# A nanobody interface on a TetR-type protein

A surface that mixes exposed hydrophobic side chains with charges of both signs poses a chemical problem: a binder must cover the former without burying the latter unpaired. Here that surface is a mostly helical site on an HTH tetR-type domain-containing protein, and the binder is a nanobody. All structures and binding outcomes described here are computed rather than measured.

Target sequence: MPKIVDHDQRRLELVDATWRIIAKLGMEGATMREIAEEAGFANGALKPYFPTKDLLLTSAFGHVFNRTNQRIATMTEGLSGLAALRAFCAEVLPLDEERVNEARIVIPFWQKALNDPDMAALHSESMSQWHTTIAAHCAAARAAGEIKAPIRDAAVADHLLNMMLGAQVVVALSPAEHFSQDLSGQLENYLAMLAA

Starting nanobody: QVQLQESGGGLVQAGGSLRLSCAASGTVIRFFDMGWYRQAPGKQREWVAGIDITGYTDYADFVKGRFTISRDNAKNTVFLQMNSLKPEDTAVYYCNRDKDAFGWGFTPWGKGTQVTVSS

Modelled complex:
């Protein structure tokens, strides 16, 4: 993969710059020119790496998804059952400035996906991976006697995914000084109900 | 439930040609770098060719000038045109998504398609 390695490095720089510009200026302010300037590229230099803004947006979404998965892998290492589930959800929920900034990437991707079946399919693939993982953590928790509620593991996964996706919208639309919801408390309340 | 289905292999004389196809389901390949890999009996799976989301291609030295990777994003399909085949090209051929840039998780390998080149 010799020549592809240098090409991949520059693509990652552009994706990272796209992430920062959308977080800072929003989707409409994230022009190809602004992204190029943030990454230290001349404007015309982007096309060999990303012919369109849609490919950049999709790559930025993939970058956020990957970073979240890496945090999840780290924070769930050595954990099982409810502890693993709690750690998983904490890394997805927009609980700090970095994760709030990630929500600002995810929402523009969702908006585009409403009219792009391919982007909608990519999102569905991503959510299917998380659904499977959450359901597996629930199964492990139930086998260990940590979950006593007679709710199906798949239904727990549905609930937690809906809660975490909804949290992205709420945080992005309600800046910190106006945000009144206790997202960590909402998670703990639901997990406590499963254990009862 | 990403699934990859390889086809187009077979028995061919040395110097001949084959065209392999890889049909993907449960994923949308236009957002991914794609690659072809091969595995001969008793050997490890090795990378053969890659094509990125921009259409940029790269090849292992042992196939350069003989093989061409391409994609048809509308059909969710990747191709490998293999020309000037040699007995050394005998292997099971697989496609897969390249994971190094974006980490989209594990993609299961397909069954592959057997290519046998007789002398």
């Amino acid at each position: 993969m010799p020549k592809i390695v240098d090409h991949d490095q520059r693509r990652l720089e552009l994706v990272d710059a796209t992430w920062r510009i959308i977080a800072k200026l929003g989707m409409e302010g994230a022009t190809m020119r602004e992204i190029a300037e943030e990454a230290g590229f001349a404007n015309g230099a982007l096309k060999p790496y990303f012919p369109t803004k849609d490919l950049l947006l999709t790559s930025a979404f993939g970058h956020v998804f990957n970073r979240t998965n890496q945090r999840i892998a780290t924070m769930t290492e050595g954990l099982s059952g409810l502890a693993a589930l709690r750690a998983f959800c904490a890394e997805v929920l927009p609980l700090d400035e970095e994760r709030v900034n990630e929500a600002r990437i995810v929402i523009p991707f969702w908006q585009k996906a409403l009219n792009d079946p391919d982007m909608a399919a990519l999102h569905s693939e991503s959510m299917s991976q998380w659904h499977t993982t959450i359901a597996a953590h629930c199964a492990a928790a139930r086998a260990a006697g940590e979950i006593k509620a007679p709710i199906r593991d798949a239904a727990v996964a549905d609930h937690l995914l809906n809660m975490m996706l909804g949290a992205q919208v709420v945080v992005a639309l309600s800046p910190a000084e106006h945000f009144s919801q206790d997202l960590s408390g909402q998670l703990e309340n639901y997990l406590a109900m499963l254990a009862a | 439930q990403v699934q990859l289905q390889e086809s187009g292999g077979g028995l061919v004389q040395a110097g001949g040609s084959l065209r392999l196809s890889c049909a993907a389901s449960g994923t949308v390949i236009r957002f991914f770098d794609m690659g072809w890999y091969r595995q001969a009996p008793g050997k490890q799976r090795e990378w053969v060719a890659g094509i990125d989301i921009t259409g940029y291609t790269d090849y292992a030295d042992f196939v350069k000038g003989r093989f061409t990777i391409s994609r048809d994003n509308a059909k969710n399909t990747v191709f490998l045109q293999m020309n000037s085949l040699k007995p050394e090209d005998t292997a099971v051929y697989y496609c897969n998504r390249d994971k190094d840039a974006f980490g989209w998780g594990f993609t299961p390998w397909g069954k592959g398609t057997q290519v046998t080149v007789s002398s």

Residues are numbered sequentially along each chain, without an antibody numbering scheme. Each candidate is made from and compared with the current lead, initially the starting nanobody.

## CDR1 and its neighbouring loops

R30S+D33E alters two charged CDR1 residues. Arg30 forms salt bridges with target Asp116 and Asp118, while Asp33 pairs with target Arg11 close to Asp8. The candidate underperforms in silico and is dropped. Glu33 keeps the same charged neighbours, but Ser30 only grazes target Leu55, and binder Trp104 loses its backbone hydrogen bond to target Gln129. The missing Arg30 salt bridges are a likely cause.

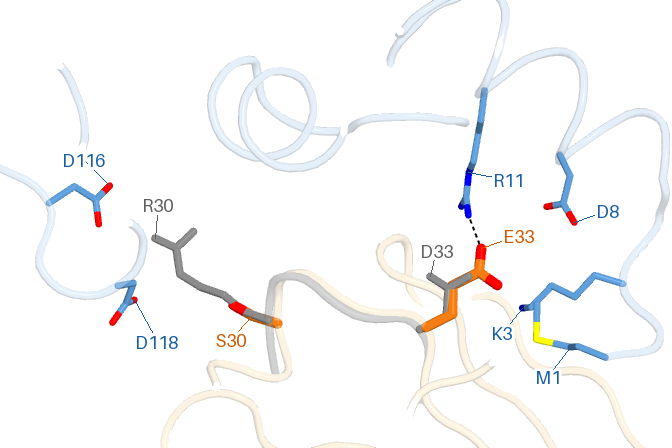
R30S+D33E near target Arg11, Asp116 and Asp118, with old side chains in gray, new ones in orange and target residues in blue. These views use one predicted model apiece and draw its polar contacts as dashes; the discussion ignores those that don't recur across predictions.

In F31V+A101G+F102Q, the outgoing Phe31 lies against target Thr58, Asp118, Met119 and Leu122. In CDR3, Ala101 brushes target Leu12, and Phe102 covers target Val15 and Ser59. The combination is expected to hurt. Val31 no longer reaches Met119, Gly101 has no stable partner, Gln102 only skims target Asn66, and the nanobody shifts. Removing both rings probably leaves hydrophobic surface poorly covered.

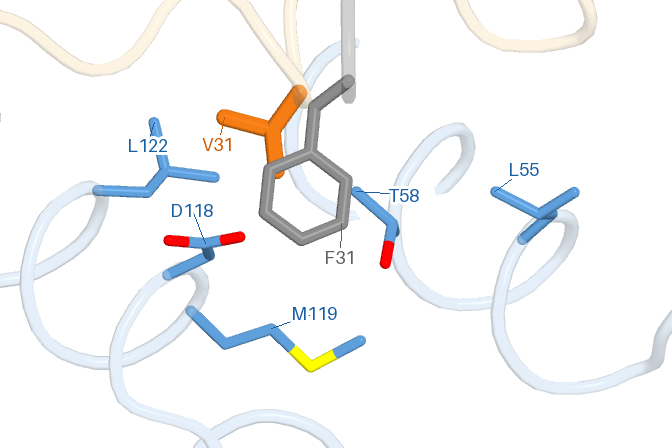
F31V among target Thr58, Asp118, Met119 and Leu122.

T54A+Y56R+G105I replaces Thr54, which rests on target Tyr49 and Pro51, Tyr56, which lies on target Ile4, and Gly105, which just reaches target Gln129. This candidate outperforms the start in silico and becomes the current lead. Ala54 retains Pro51, Arg56 hydrogen-bonds to target His7, and Ile105 packs against target Phe65 and Glu125. Added nonpolar contact where glycine offers no side chain may contribute, although no substitution is isolated.

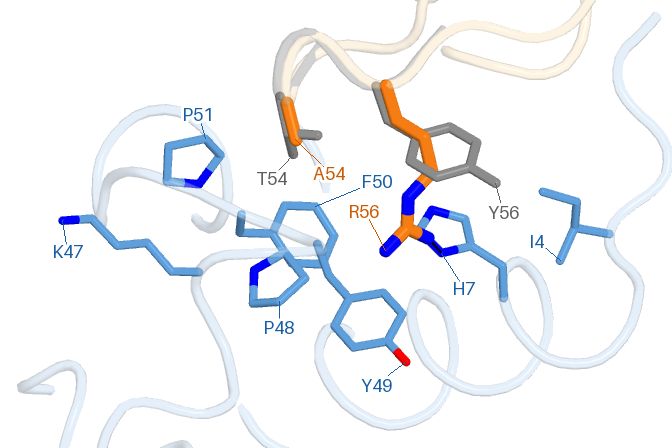
T54A+Y56R beside target Ile4, His7, Tyr49 and Pro51.

F31I+A54V puts branched side chains in place of Phe31, whose contacts now include target Leu55, and Ala54, which sits on target Pro51. The pair underperforms by a wide margin in silico. Val54 keeps Pro51, whereas Ile31 holds only target Thr58 and Leu122. Hydrophobicity alone may not replace the reach of a flat ring, though the valine could share responsibility.

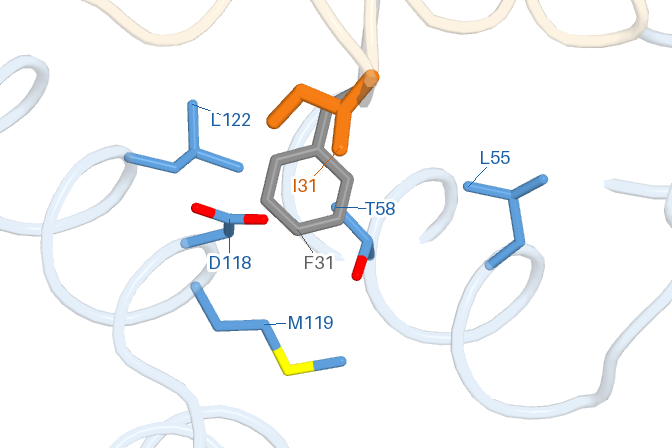
F31I with target Leu55, Thr58, Asp118, Met119 and Leu122.

## CDR3 and the target's N-terminal region

A101P+W104D changes Ala101, which in the current lead grazes target Gly62, and Trp104, which lies on target Asn69 and bonds through its backbone to Gln129. These substitutions are expected to hurt. Pro101 makes only glancing contacts around target Ser59 and His63, and Asp104 merely brushes target Asn66 and Asn69. A constrained backbone at 101 or an unpaired charge at 104 could explain the result.

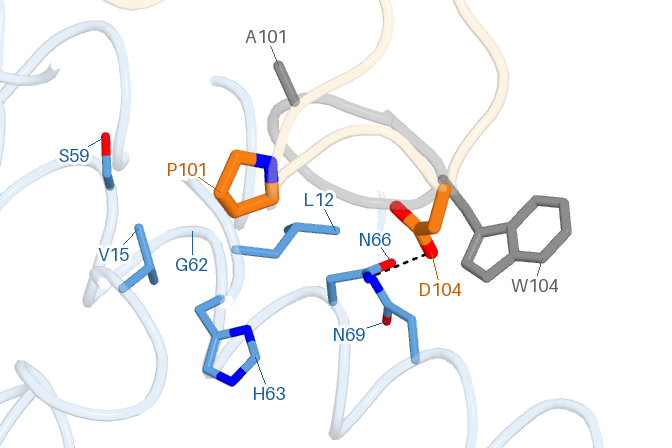
A101P+W104D near target Gly62, His63, Asn66 and Asn69.

D98I+D100T removes two CDR3 aspartates, neither of which has a persistent target partner. It outperforms the current lead in silico, and both substitutions are carried forward. Ile98 meets target Ile4, Thr100 lightly touches target Asp8, Arg11 and Asn66, and binder Ala101 settles onto target Leu12. The gain plausibly combines new packing with less negative charge near target Asp8.

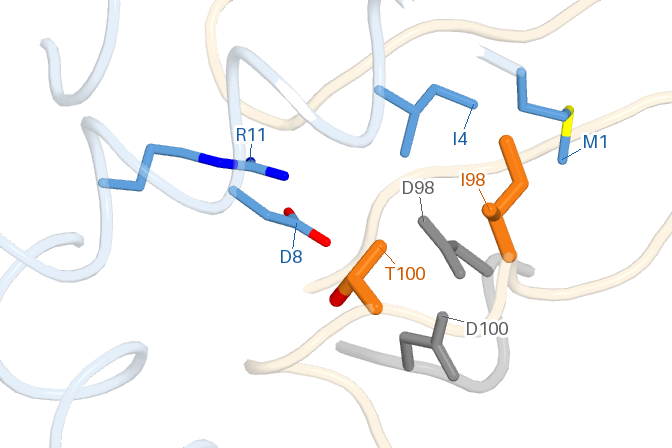
D98I+D100T beside target Ile4, Asp8 and Arg11.

R56G+F106L removes Arg56, which contacts target His7 and Tyr49 but lies near the like-charged Arg11, and replaces Phe106, which skims target Gln129. Predicted binding is essentially unchanged, so the current lead stays. Neither new residue holds a target contact. The arginine's interactions may be worth little, or their loss may be offset by relief of repulsion.

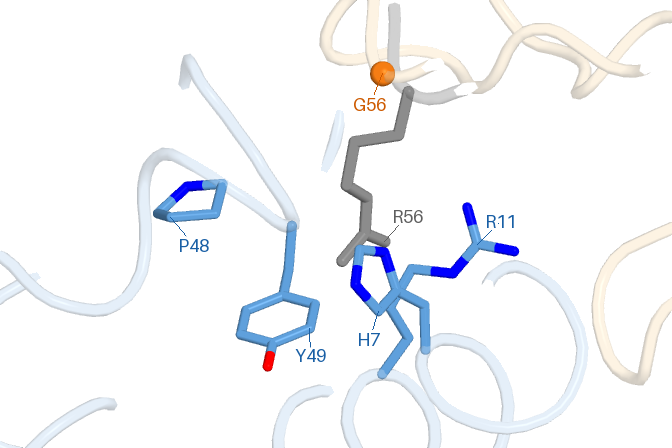
R56G with target His7, Arg11, Pro48 and Tyr49.

## The CDR1 patch and its flanks

F31R+D33N exchanges the ring lying among target Leu55, Met119 and Leu122, together with the carboxylate paired with target Arg11. It is expected to hurt severely. No reliable binding arrangement emerges, so new contacts cannot be assigned. Placing a charge in a hydrophobic patch while removing a salt bridge is a plausible cause.

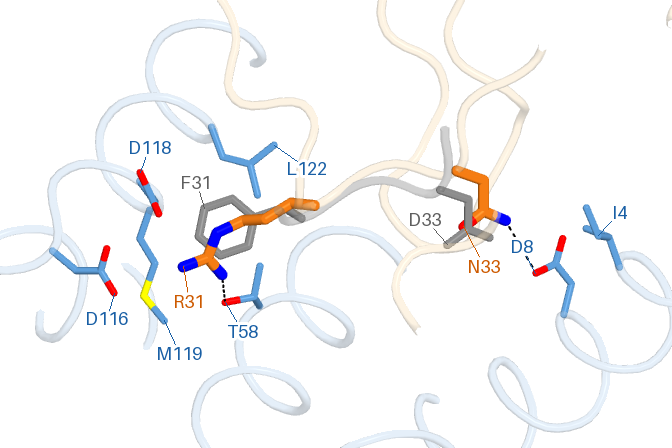
F31R+D33N with target Asp8, Thr58, Met119 and Leu122.

V28Y+R97N+F106Y alters Val28, which rests on target Asp118, Arg97, which forms a salt bridge with target Glu125, and Phe106, at the edge of target Gln129. In silico, the candidate underperforms. Tyr28 adds target Ala121 and the Tyr106 backbone bonds to Gln129, but Asn97 has no lasting partner, and binder Thr27 loses its hydrogen bond to Glu125. The losses around Glu125 appear to outweigh the additions.

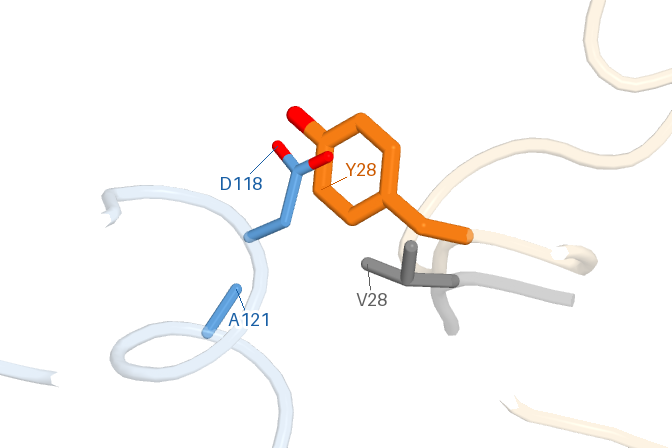
V28Y beside target Asp118 and Ala121.

In G26R+F31N, the outgoing Gly26 has marginal contact with target Glu125, while Phe31 spans its hydrophobic patch. The pair is expected to hurt. Arg26 stays marginal. Asn31 keeps target Thr58 and bonds to the Asp118 backbone, but gives up Leu55, Met119 and Leu122, while binder Arg30 loses its salt bridge to target Asp116. A hydrogen bond seems a poor exchange for the ring's packing.

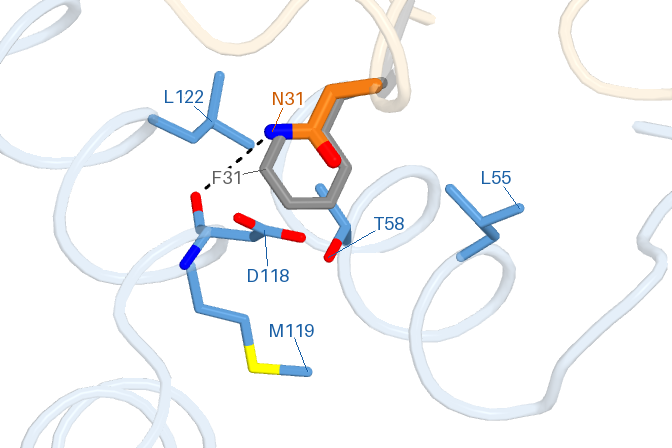
F31N among target Leu55, Thr58, Asp118, Met119 and Leu122.

T27Q+A101K lengthens Thr27, the hydrogen-bond partner of target Glu125, and Ala101, which touches target Leu12 and bonds through its backbone to His63 and Asn66. The result underperforms the current lead in silico. Gln27 preserves its bond, while Lys101 keeps Leu12 and Asn66 but trades His63 for target Asp8, without forming a salt bridge. The longer residue may reseat the loop unfavorably, though the contacts give no clear explanation.

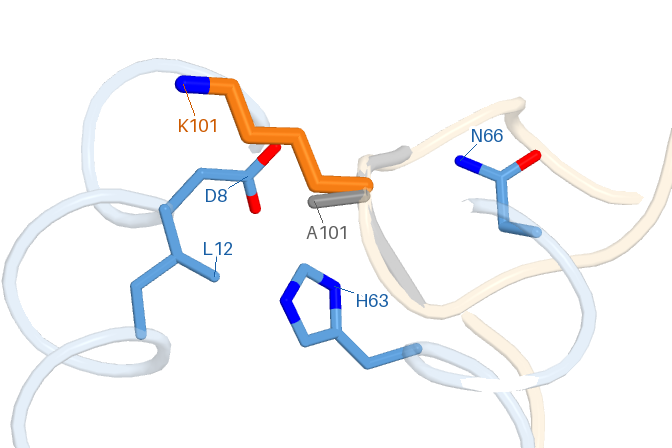
A101K near target Asp8, Leu12, His63 and Asn66.

## Where CDR1 meets CDR2

D33R+A54M+F106Q reverses the charge facing target Arg11, enlarges the alanine on target Tyr49 and Pro51, and replaces the ring grazing target Gln129. The candidate underperforms heavily in silico. It cannot be placed on the target with confidence. Repulsion between Arg33 and target Arg11 is a reasonable suspect, as is crowding by Met54.

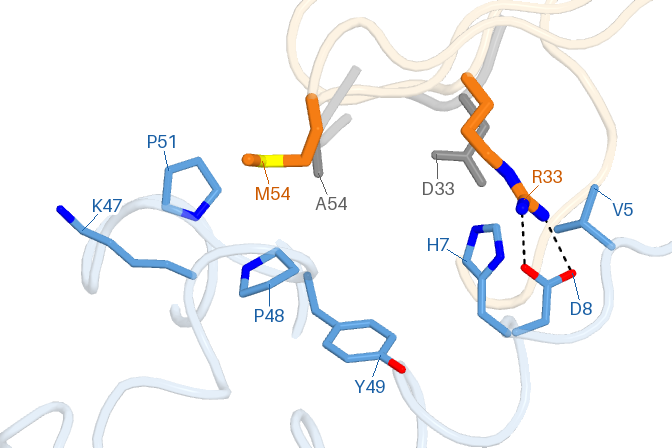
D33R+A54M with target His7, Asp8, Tyr49 and Pro51.

F32Y+I53L modifies Phe32, which lies against target Leu122, and Ile53, which lies against target Phe50. The computed outcome is about level, and neither substitution is kept. Both contacts persist, and Tyr32 adds a hydrogen bond to target Glu125. That bond may only repay the cost of taking its polar groups out of water.

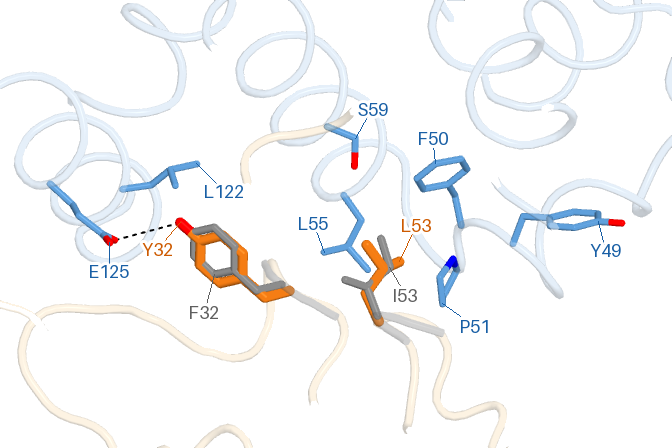
F32Y+I53L beside target Phe50, Leu122 and Glu125.

## The aromatic positions of CDR3

D33T+F102L+W104Y changes the partner of target Arg11 and two CDR3 rings. Phe102 contacts target Arg11, Leu12, Val15, Ser59 and His63, while Trp104 now rests on target Phe65 and Asn66. Together the substitutions are expected to hurt. Thr33 touches target Ile4 while binder Asp52 takes over the salt bridge, Leu102 loses Val15 and Ser59, and Tyr104 finds no stable partner. Reduced packing at 102 and the altered charge pairing may both contribute.

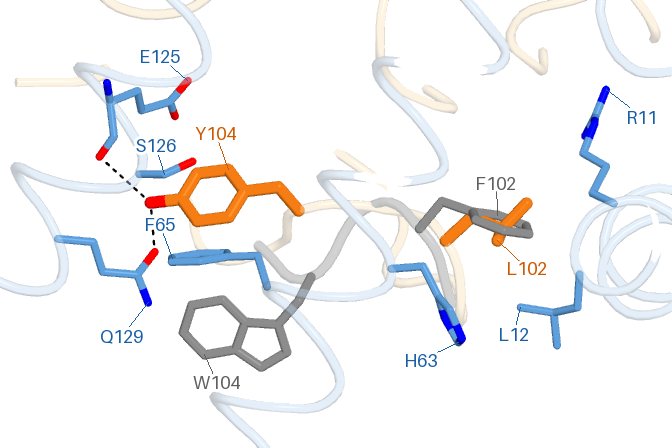
F102L+W104Y near target Arg11, Leu12, His63 and Phe65.

W104P+F106G removes the indole on target Phe65 and Asn66 and the phenyl ring bordering target Gln129. This candidate outperforms the current lead in silico and replaces it. Neither new residue makes sustained target contact, but binder Ile105, between them, gains target Asn69. Proline and glycine may reshape the loop to seat Ile105 better, although contacts alone hardly explain the gain.

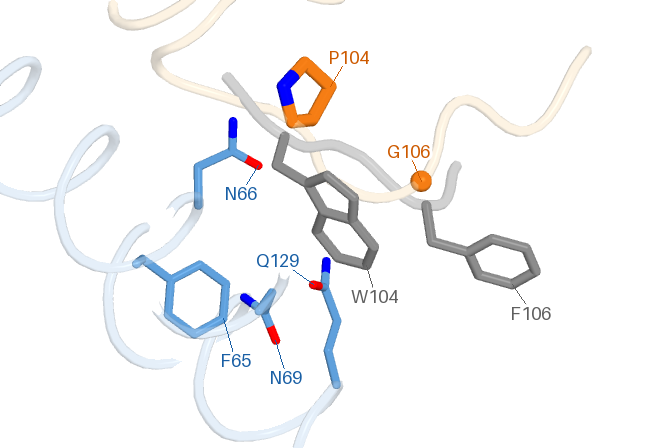
W104P+F106G with target Phe65, Asn66, Asn69 and Gln129.

## The interface as a whole

The best design carries T54A+Y56R+D98I+D100T+W104P+G105I+F106G. It far outperforms the start in silico, and its interface is predicted with confidence.

Final nanobody: QVQLQESGGGLVQAGGSLRLSCAASGTVIRFFDMGWYRQAPGKQREWVAGIDIAGRTDYADFVKGRFTISRDNAKNTVFLQMNSLKPEDTAVYYCNRIKTAFGPIGTPWGKGTQVTVSS

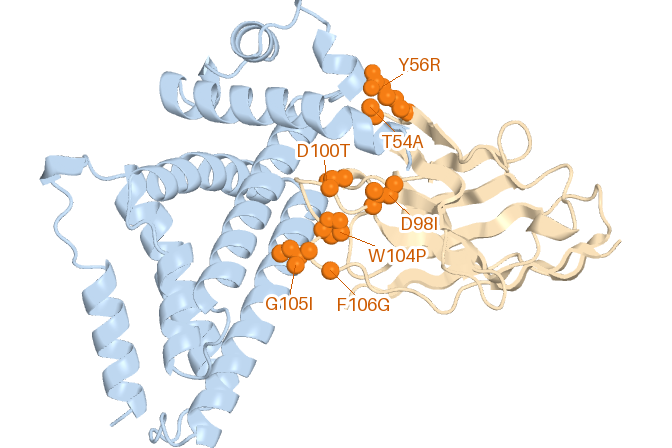
The final complex, with the target in pale blue, the binder in pale orange and side chains that differ from the start as orange spheres.

The predictions favor phenylalanine at two binder positions: 31, against target Leu55, Thr58, Met119 and Leu122, and 102, against target Leu12, Val15, Ser59 and His63. Around these they favor complementary charges, with binder Arg30 facing target Asp116 and Asp118, Asp33 facing target Arg11, and Arg97, supported by a hydrogen bond from Thr27, facing target Glu125. Every candidate that replaces one of these residues underperforms in silico, although substitutions always come in groups, so individual roles remain inferences.

Elsewhere, the favored design has small residues at 54 and 101, isoleucines at 98 and 105 to cover target Ile4 and Phe65 respectively, and a neutral residue at 100 near target Asp8. Positions 104 and 106 need no aromatic ring when they hold proline and glycine, and positions 32, 53 and 56 show some tolerance. The predictions argue against aliphatic or polar replacements for Phe31 and Phe102, against neutralizing or reversing the paired charges, and against giving up either kind of interaction for an extra hydrogen bond.